User: The target is a Peptidase S24/S26A/S26B/S26C domain-containing protein from Sphingomonadaceae.

Target sequence: MAAPFGLGDAERYFAIYIPGEAMEPRFRAGERVILDRIKPASINADVVVQLREDSGRSLWTIGRLSARNRSLIELMQYRDRVTSSIPHNKIKQIFPIIGMVDDDA

Starting nanobody, numbered sequentially: QVQLVESGGALVQPGGSLRLSCAASGFTVSDYPMRWYRQAPGKEREWVAGMSSGSDATSYEDSVKGRFTISRDDARNTVYLQMNSLKPEDTAVYYCNVYAGGEYWGQGTQVTVSS

This is the structural model for those sequences.
């Protein structure tokens, strides 16, 4: 499967598969989304959040960035409209989703 | 304990050049995406340029592409913004930014481009 990086800089962009159904109908499980390593995420953008990991394994979560303050961010997941809060000290990076890859032929 | 200190802002004529510095402490600049923003009088703060963690990948707001260059000196833990072909619309306070356990900003450095 060809990489979707027609944006010209593979070190800036990367893709992930959407895990599970929590972001439906906006993103379907198994679809690939393109993440931006450089641009900051805006309030109400869809984002992927990389969590800090003491064991060296990374945990990731996804949602719409519905709030951000000095202590935490708030993510909303579309399917059940579940909102959760993540303290900043548990976050390694926040990546805005800037596009999707459609692998269907 | 994260600190960012910008310097290098000045009054310069249109067409001139200027290099801004962002000295960082409390973290290693190569471990996090580093960003420059600016805020012109009466306007919202806007992203200008960024550099990825762990690599030399960069990106720029359209109005500064080809004129501004972000770079990093890991030995000095410092990020730079080289600004060439300066225009009056580049007049703003320039801020360095990092997200490292929280969002941190420097106090800013004033760039004024005026004939």
């Amino acid at each position: 499967m060809a990489a979707p990086f027609g944006l010209g800089d593979a070190e800036r962009y990367f893709a992930i598969y959407i895990p599970g159904e929590a972001m439906e109908p906006r993103f379907r499980a198994g679809e690939r989304v393109i993440l931006d390593r450089i641009k900051p995420a805006s309030i109400n953008a869809d984002v992927v959040v990389q969590l800090r990991e003491d064991s060296g394994r990374s945990l990731w979560t996804i949602g719409r960035l519905s709030a951000r303050n000095r202590s935490l961010i708030e993510l909303m997941q579309y399917r059940d409209r579940v909102t959760s809060s993540i303290p900043h000290n548990k976050i390694k990076q926040i990546f805005p989703i800037i596009g999707m890859v459609d692998d269907d032929a | 304990q994260v600190q960012l200190v910008e310097s290098g802002g000045a009054l310069v004529q249109p067409g001139g050049s200027l290099r801004l510095s962002c000295a960082a402490s409390g973290f290693t600049v190569s471990d996090y995406p580093m960003r420059w923003y600016r805020q012109a009088p009466g306007k919202e703060r806007e992203w200008v340029a960024g550099m990825s963690s762990g690599s030399d990948a960069t990106s720029y707001e359209d109005s500064v592409k080809g004129r501004f260059t972000i770079s990093r000196d890991d030995a000095r833990n410092t990020v730079y913004l080289q600004m060439n072909s300066l225009k009056p619309e580049d007049t703003a306070v320039y801020y360095c930014n990092v997200y490292a356990g929280g969002e941190y900003w420097g106090q800013g450095t004033q760039v004024t481009v005026s004939s």

Model: All structures and binding effects here are computed predictions, with no experimental measurement behind them.

User: The first candidate is R35D/G101R. In the binder's CDR1, R35 hydrogen-bonds to the backbone of target I38 and rests against P40; G101 in CDR3 grazes target R52, H88 and N89.

Model: The modelled interface deteriorates, and the starting design remains the incumbent. No reliable pose emerges. Aspartate may be too short to replace arginine's contacts, or R101 may be repelled by target R52.

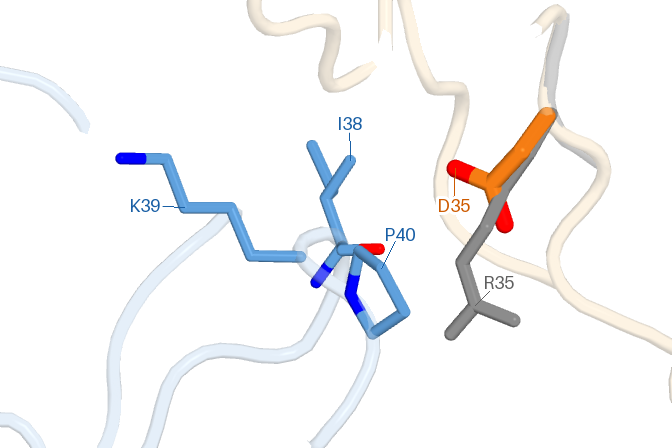
R35D overlaid on the earlier pose by target I38, K39 and P40, with the old side chain gray, the new orange and the target blue. Here and below, any dashes link polar atoms that lie close in one sampled model; some don't hold up in repeat predictions, and the text doesn't count them.

User: What about R35H alone, at that same contact with target I38 and P40?

Model: It is predicted to boost binding and becomes the incumbent. H35 gives up the hydrogen bond but lies against both residues, while binder D31 gains a backbone hydrogen bond to target K92. The compact ring may let CDR1 settle differently.

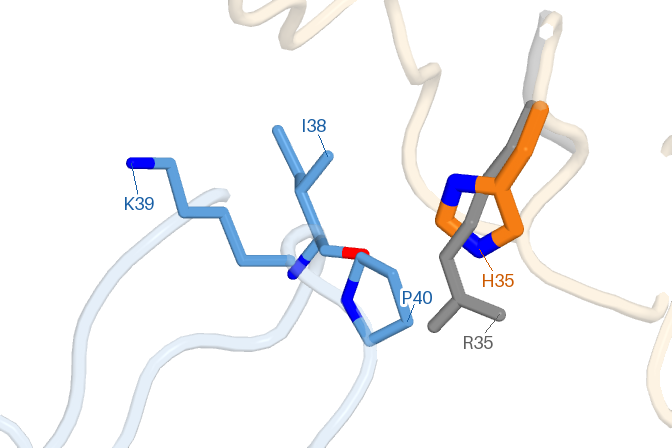
R35H beside target I38, K39 and P40.

User: Next is Y32W/A57R. Y32 in CDR1 skims target R52 and K92, and A57 in CDR2 sits against target E11 and R12.

Model: This candidate underperforms badly in silico, with no dependable placement on the target. Tryptophan could crowd CDR1, or arginine could repel target R12, but the pair cannot separate those possibilities.

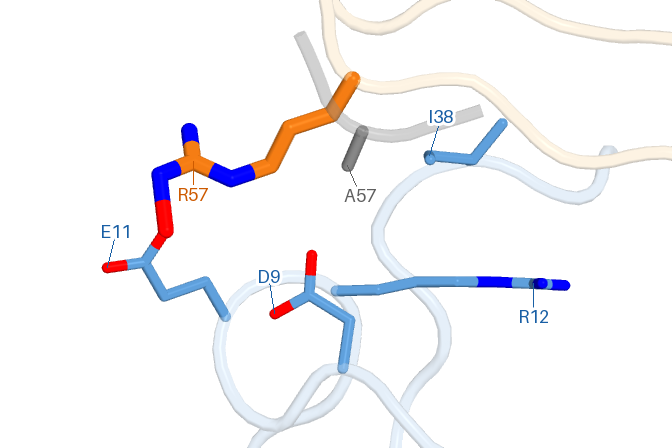
A57R near target D9, E11, R12 and I38.

User: And S55Y/E103D? S55 in CDR2 touches target E11, while E103 in CDR3 now only brushes target R68.

Model: The modelled interface improves, so both swaps carry forward. Y55 spans target E11 and R37, and D103 forms a salt bridge with R68. The shorter acid may position its charge better, though the ring's added surface could also contribute.

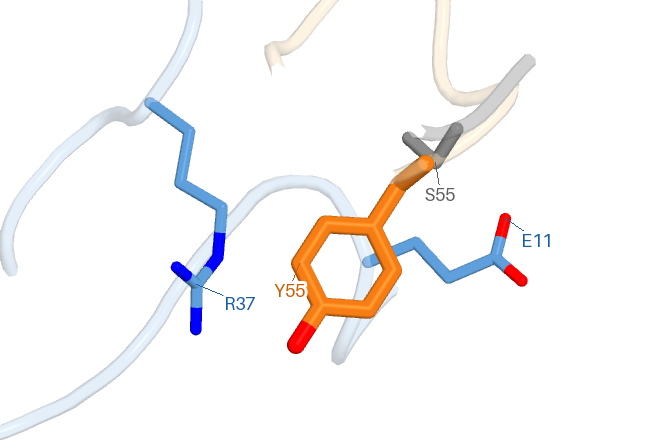
S55Y with target E11 and R37.

User: How does H35R/S59A fare? H35 leans on target I38 and P40; S59 in CDR2 hydrogen-bonds to target R12 and contacts I38.

Model: It outperforms in silico and is the new incumbent. R35 recovers its bond to the target I38 backbone, A59 nestles against target R12 and I38, and binder Y37 gains contact with P40. Since histidine beat arginine earlier, alanine may supply the gain or change what suits position 35.

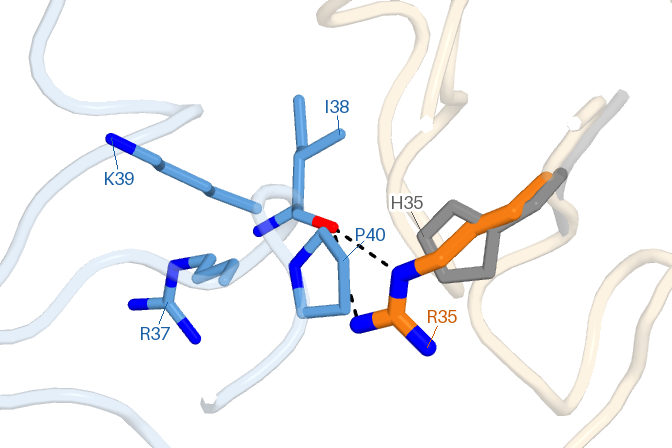
H35R among target R37, I38, K39 and P40.

User: What does G50W do? G50 in CDR2 has only a glancing contact with target I38.

Model: It is predicted to diminish binding sharply. No convincing pose is found. Glycine's lack of a side chain probably leaves room for target I38, room that a large indole ring would take away.

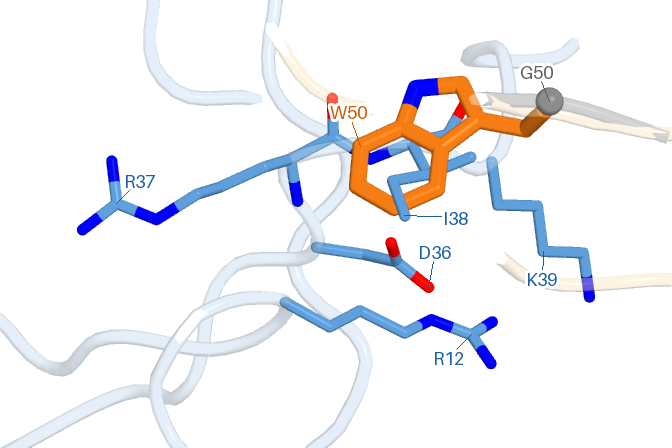
G50W overlaid on the earlier pose near target R37, I38 and K39.

User: Now Y55S/A57V. Y55 lies along target E11 and R37, and A57 meets E11 and R12.

Model: The modelled interface deteriorates. S55 has no stable contact, and although V57 adds target I38, binder R35 loses its bond to that residue's backbone. Branched valine may nudge the partners out of alignment, though losing the tyrosine could matter too.

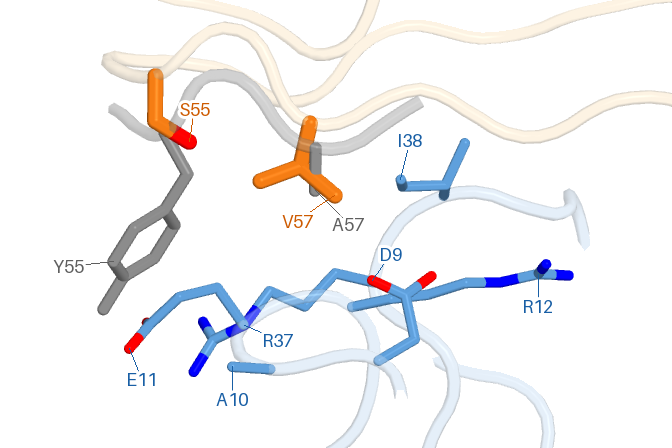
A57V and Y55S near target E11, R12, R37 and I38.

User: Consider A59P/G102K. A59 rests on target R12 and I38, while G102 in CDR3 lightly touches target H88.

Model: Predicted binding diminishes steeply, and the complex has no trustworthy pose. Proline removes a backbone hydrogen donor and may distort the strand, while lysine may restrict a turn that relies on glycine's flexibility. Either could be responsible.

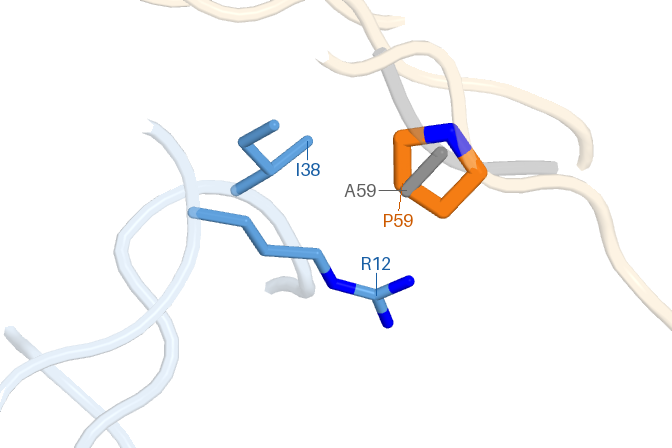
A59P beside target R12 and I38.

User: What happens with Y55N/D103N? Y55 contacts target E11 and R37, and D103 is salt-bridged to target R68.

Model: The candidate underperforms in silico. N55 hydrogen-bonds to the target E11 backbone, but N103 keeps no lasting contact. Asparagine has aspartate's size without its charge, so the missing salt bridge is a plausible cause, although not an isolated one.

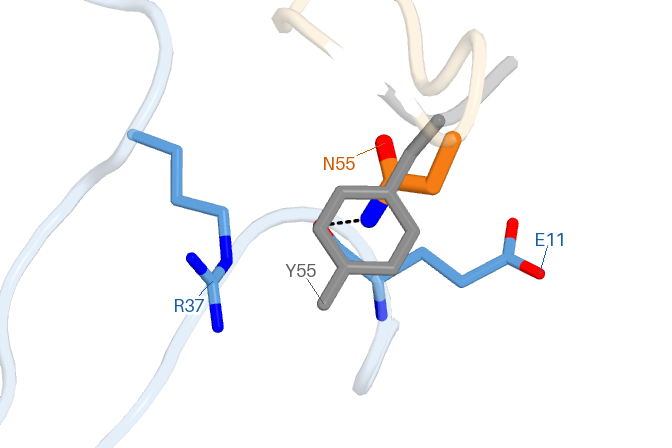
Y55N with target E11 and R37.

User: And P33S/A57I? P33 in CDR1 sits against target Q93, with A57 against target E11 and R12.

Model: The modelled interface deteriorates severely. S33 merely grazes target R37 and Q93, while I57 extends to I38, as valine did. Serine may offer too little nonpolar surface, and branching at 57 may again be awkward.

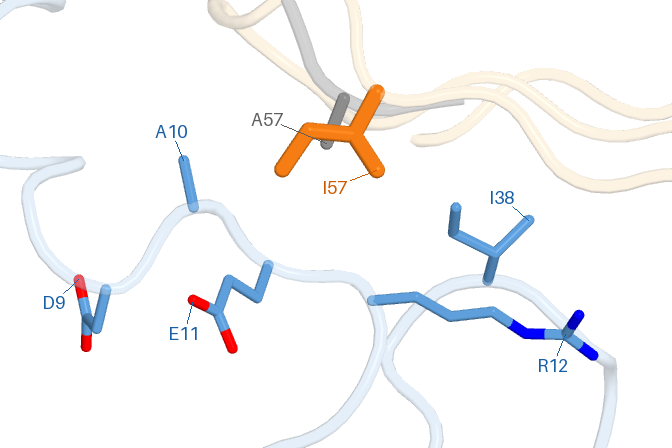
A57I near target E11, R12 and I38.

User: Then P33V/Y55S, replacing the proline by target Q93 and the tyrosine by target E11 and R37?

Model: This pair is predicted to boost binding and takes over as incumbent. V33 contacts target I38 instead of Q93, and S55 touches only E11. Valine against isoleucine is a good hydrophobic match and may explain the gain; the tyrosine is dispensable in this setting.

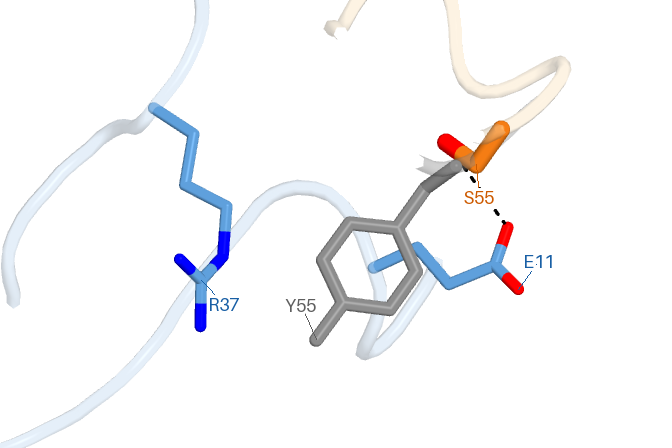
Y55S beside target E11 and R37.

User: How about R35K/G50W? R35 bonds to the target I38 backbone and contacts P40, while G50 just skirts I38.

Model: It underperforms heavily in silico, without a credible pose. G50W did the same alone, so crowding at 50 could account for it, and little is learned about lysine at 35.

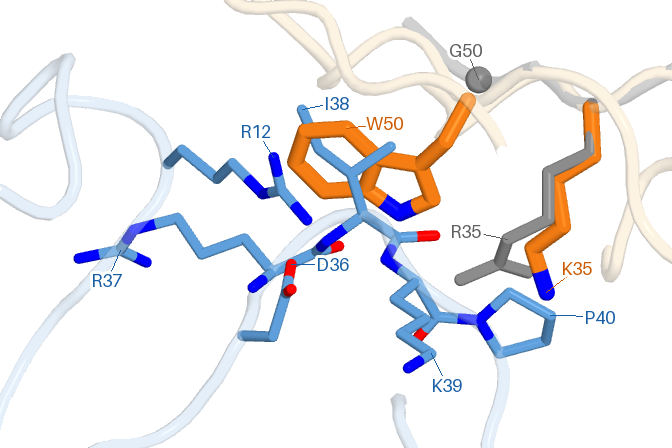
R35K and G50W overlaid on the earlier pose near target I38, K39 and P40.

User: Next comes T58W/Y99D. T58 in CDR2 brushes target R12 and I38. Y99 in CDR3 hydrogen-bonds to target H88 and lies against H88, I91 and I94.

Model: A large drop in binding is predicted. W58 only skims target I38. D99 keeps a hydrogen bond to H88 but loses the ring's packing, and binder D103 loses its salt bridge. The target's isoleucines probably need a nonpolar partner, though tryptophan may share the blame.

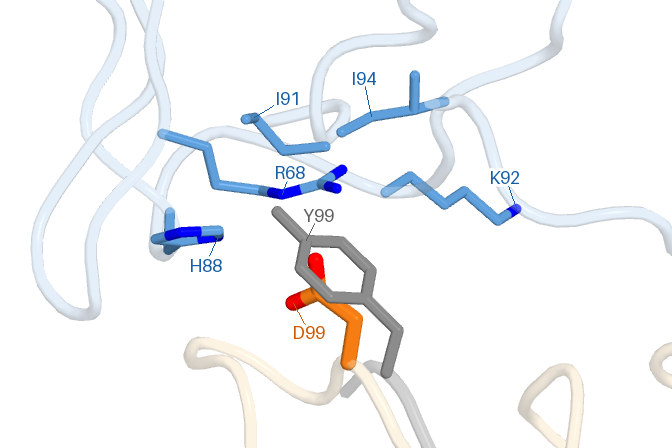
Y99D near target H88, I91 and I94.

User: What of S52M/A57K, both in CDR2? S52 touches target I38, and A57 now contacts just E11.

Model: The modelled interface is about equally good, and the incumbent stays. M52 reaches across target A10, E11, R37 and I38, while K57 only grazes A10, E11 and I38. These flexible chains may simply be accommodated, or their effects may cancel.

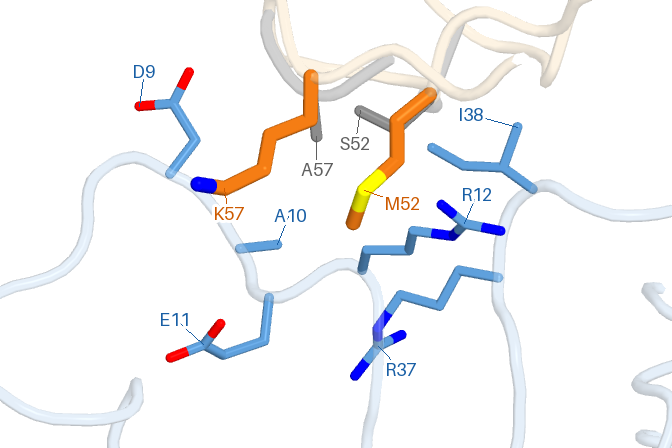
S52M and A57K near target A10, E11, R37 and I38.

User: And S55V/A59L, where S55 meets target E11 and A59 meets target R12 and I38?

Model: Binding is predicted to diminish greatly. V55 still touches target E11, but L59 trades R12 for K39, and binder framework residue W47 loses its own contact with K39. Leucine may be intruding on its neighbor's space.

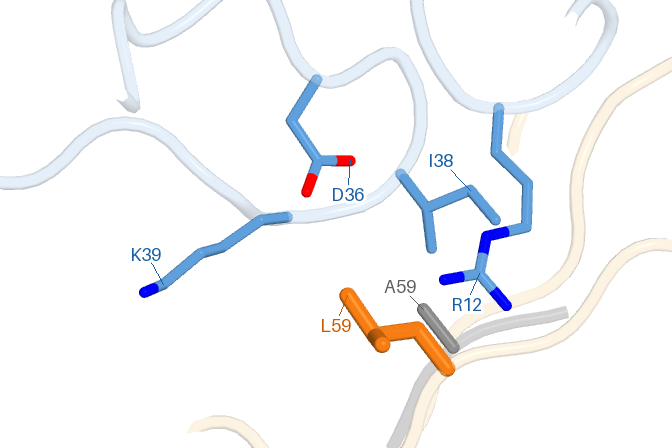
A59L among target R12, D36, I38 and K39.

User: How does S52Y/A59K do? Both original residues contact target I38, and A59 also touches R12.

Model: It falls far short of the incumbent in silico, and no pose is well supported. A rigid ring at 52 may not fit where methionine did, or lysine may bring unwelcome bulk and positive charge near target R12.

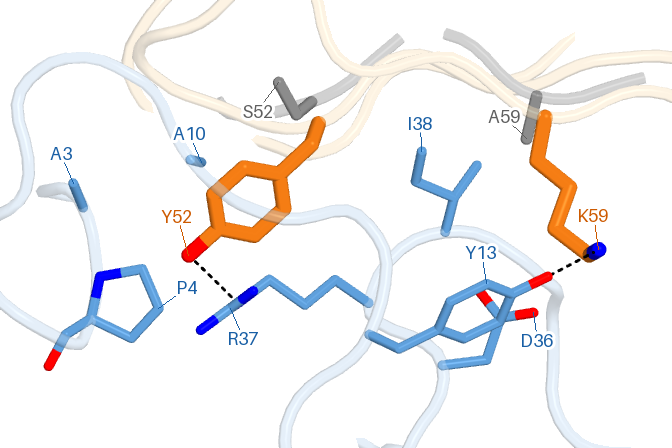
A59K and S52Y near target D36, R37 and I38.

User: What about S55R/A59F, again changing the serine by target E11 and the alanine by R12 and I38?

Model: The modelled interface deteriorates markedly. R55 forms a salt bridge with target E11, and F59 spreads over D9, E11, R12 and I38. However, binder W47 exchanges target P40 for I38, S52 loses I38, and D103 loses R68. Phenylalanine plausibly shifts the whole binder, outweighing the local gains.

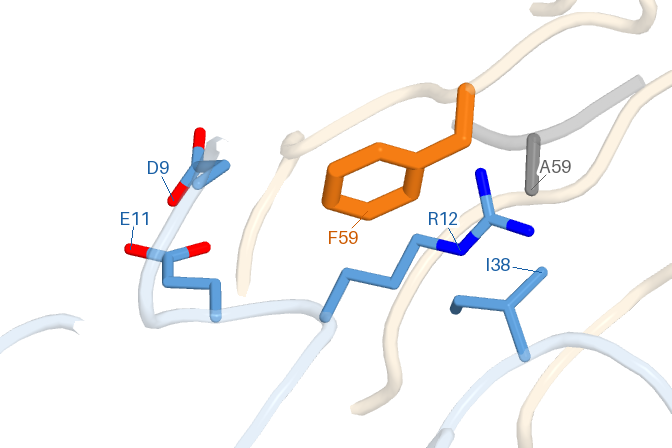
A59F with target D9, E11, R12 and I38.

User: And G50W/G102L? These glycines make faint contact with target I38 and H88, respectively.

Model: The candidate underperforms by a wide margin in silico and yields no reliable pose. That matches the other G50W candidates, so leucine's own effect remains unknown.

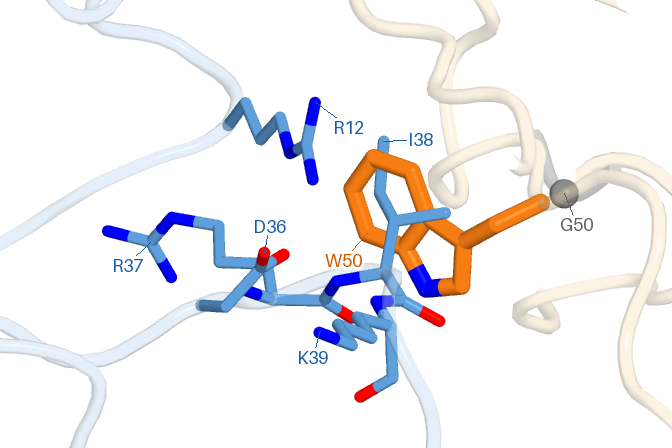
G50W overlaid on the earlier pose beside target R37, I38 and K39.

User: Which design is best overall?

Model: The incumbent from P33V/Y55S, which far outperforms the start in silico and has a confidently predicted interface. Positions 35 and 55 have reverted, leaving P33V/S59A/E103D as the net change.

Its sequence: QVQLVESGGALVQPGGSLRLSCAASGFTVSDYVMRWYRQAPGKEREWVAGMSSGSDATAYEDSVKGRFTISRDDARNTVYLQMNSLKPEDTAVYYCNVYAGGDYWGQGTQVTVSS

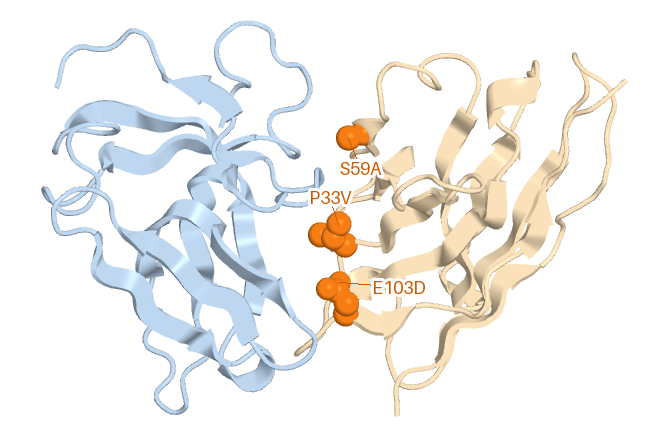
The final complex, with the target pale blue, the binder pale orange and side chains differing from the start as orange spheres.

User: What does this target want from a binder?

Model: The predictions favor a close fit around the target's I38–P40 loop. Binder V33, S52 and A59 contact I38, while framework Y37 and W47 cover P40, with W47 also meeting K39. R35 bonds to the I38 backbone, though histidine also works there in an earlier design. Small side chains at 55 and 57 suffice beside target E11.

In CDR3, they favor aromatic Y99 against target H88, I91 and I94, and acidic D103 opposite target R68.

The clearest thing to avoid is tryptophan at 50. Evidence from paired swaps also argues against proline or large residues at 59, branching at 57, aspartate at 35 or 99, and losing the charge at 103. New contacts appear to be worth little when they displace existing ones.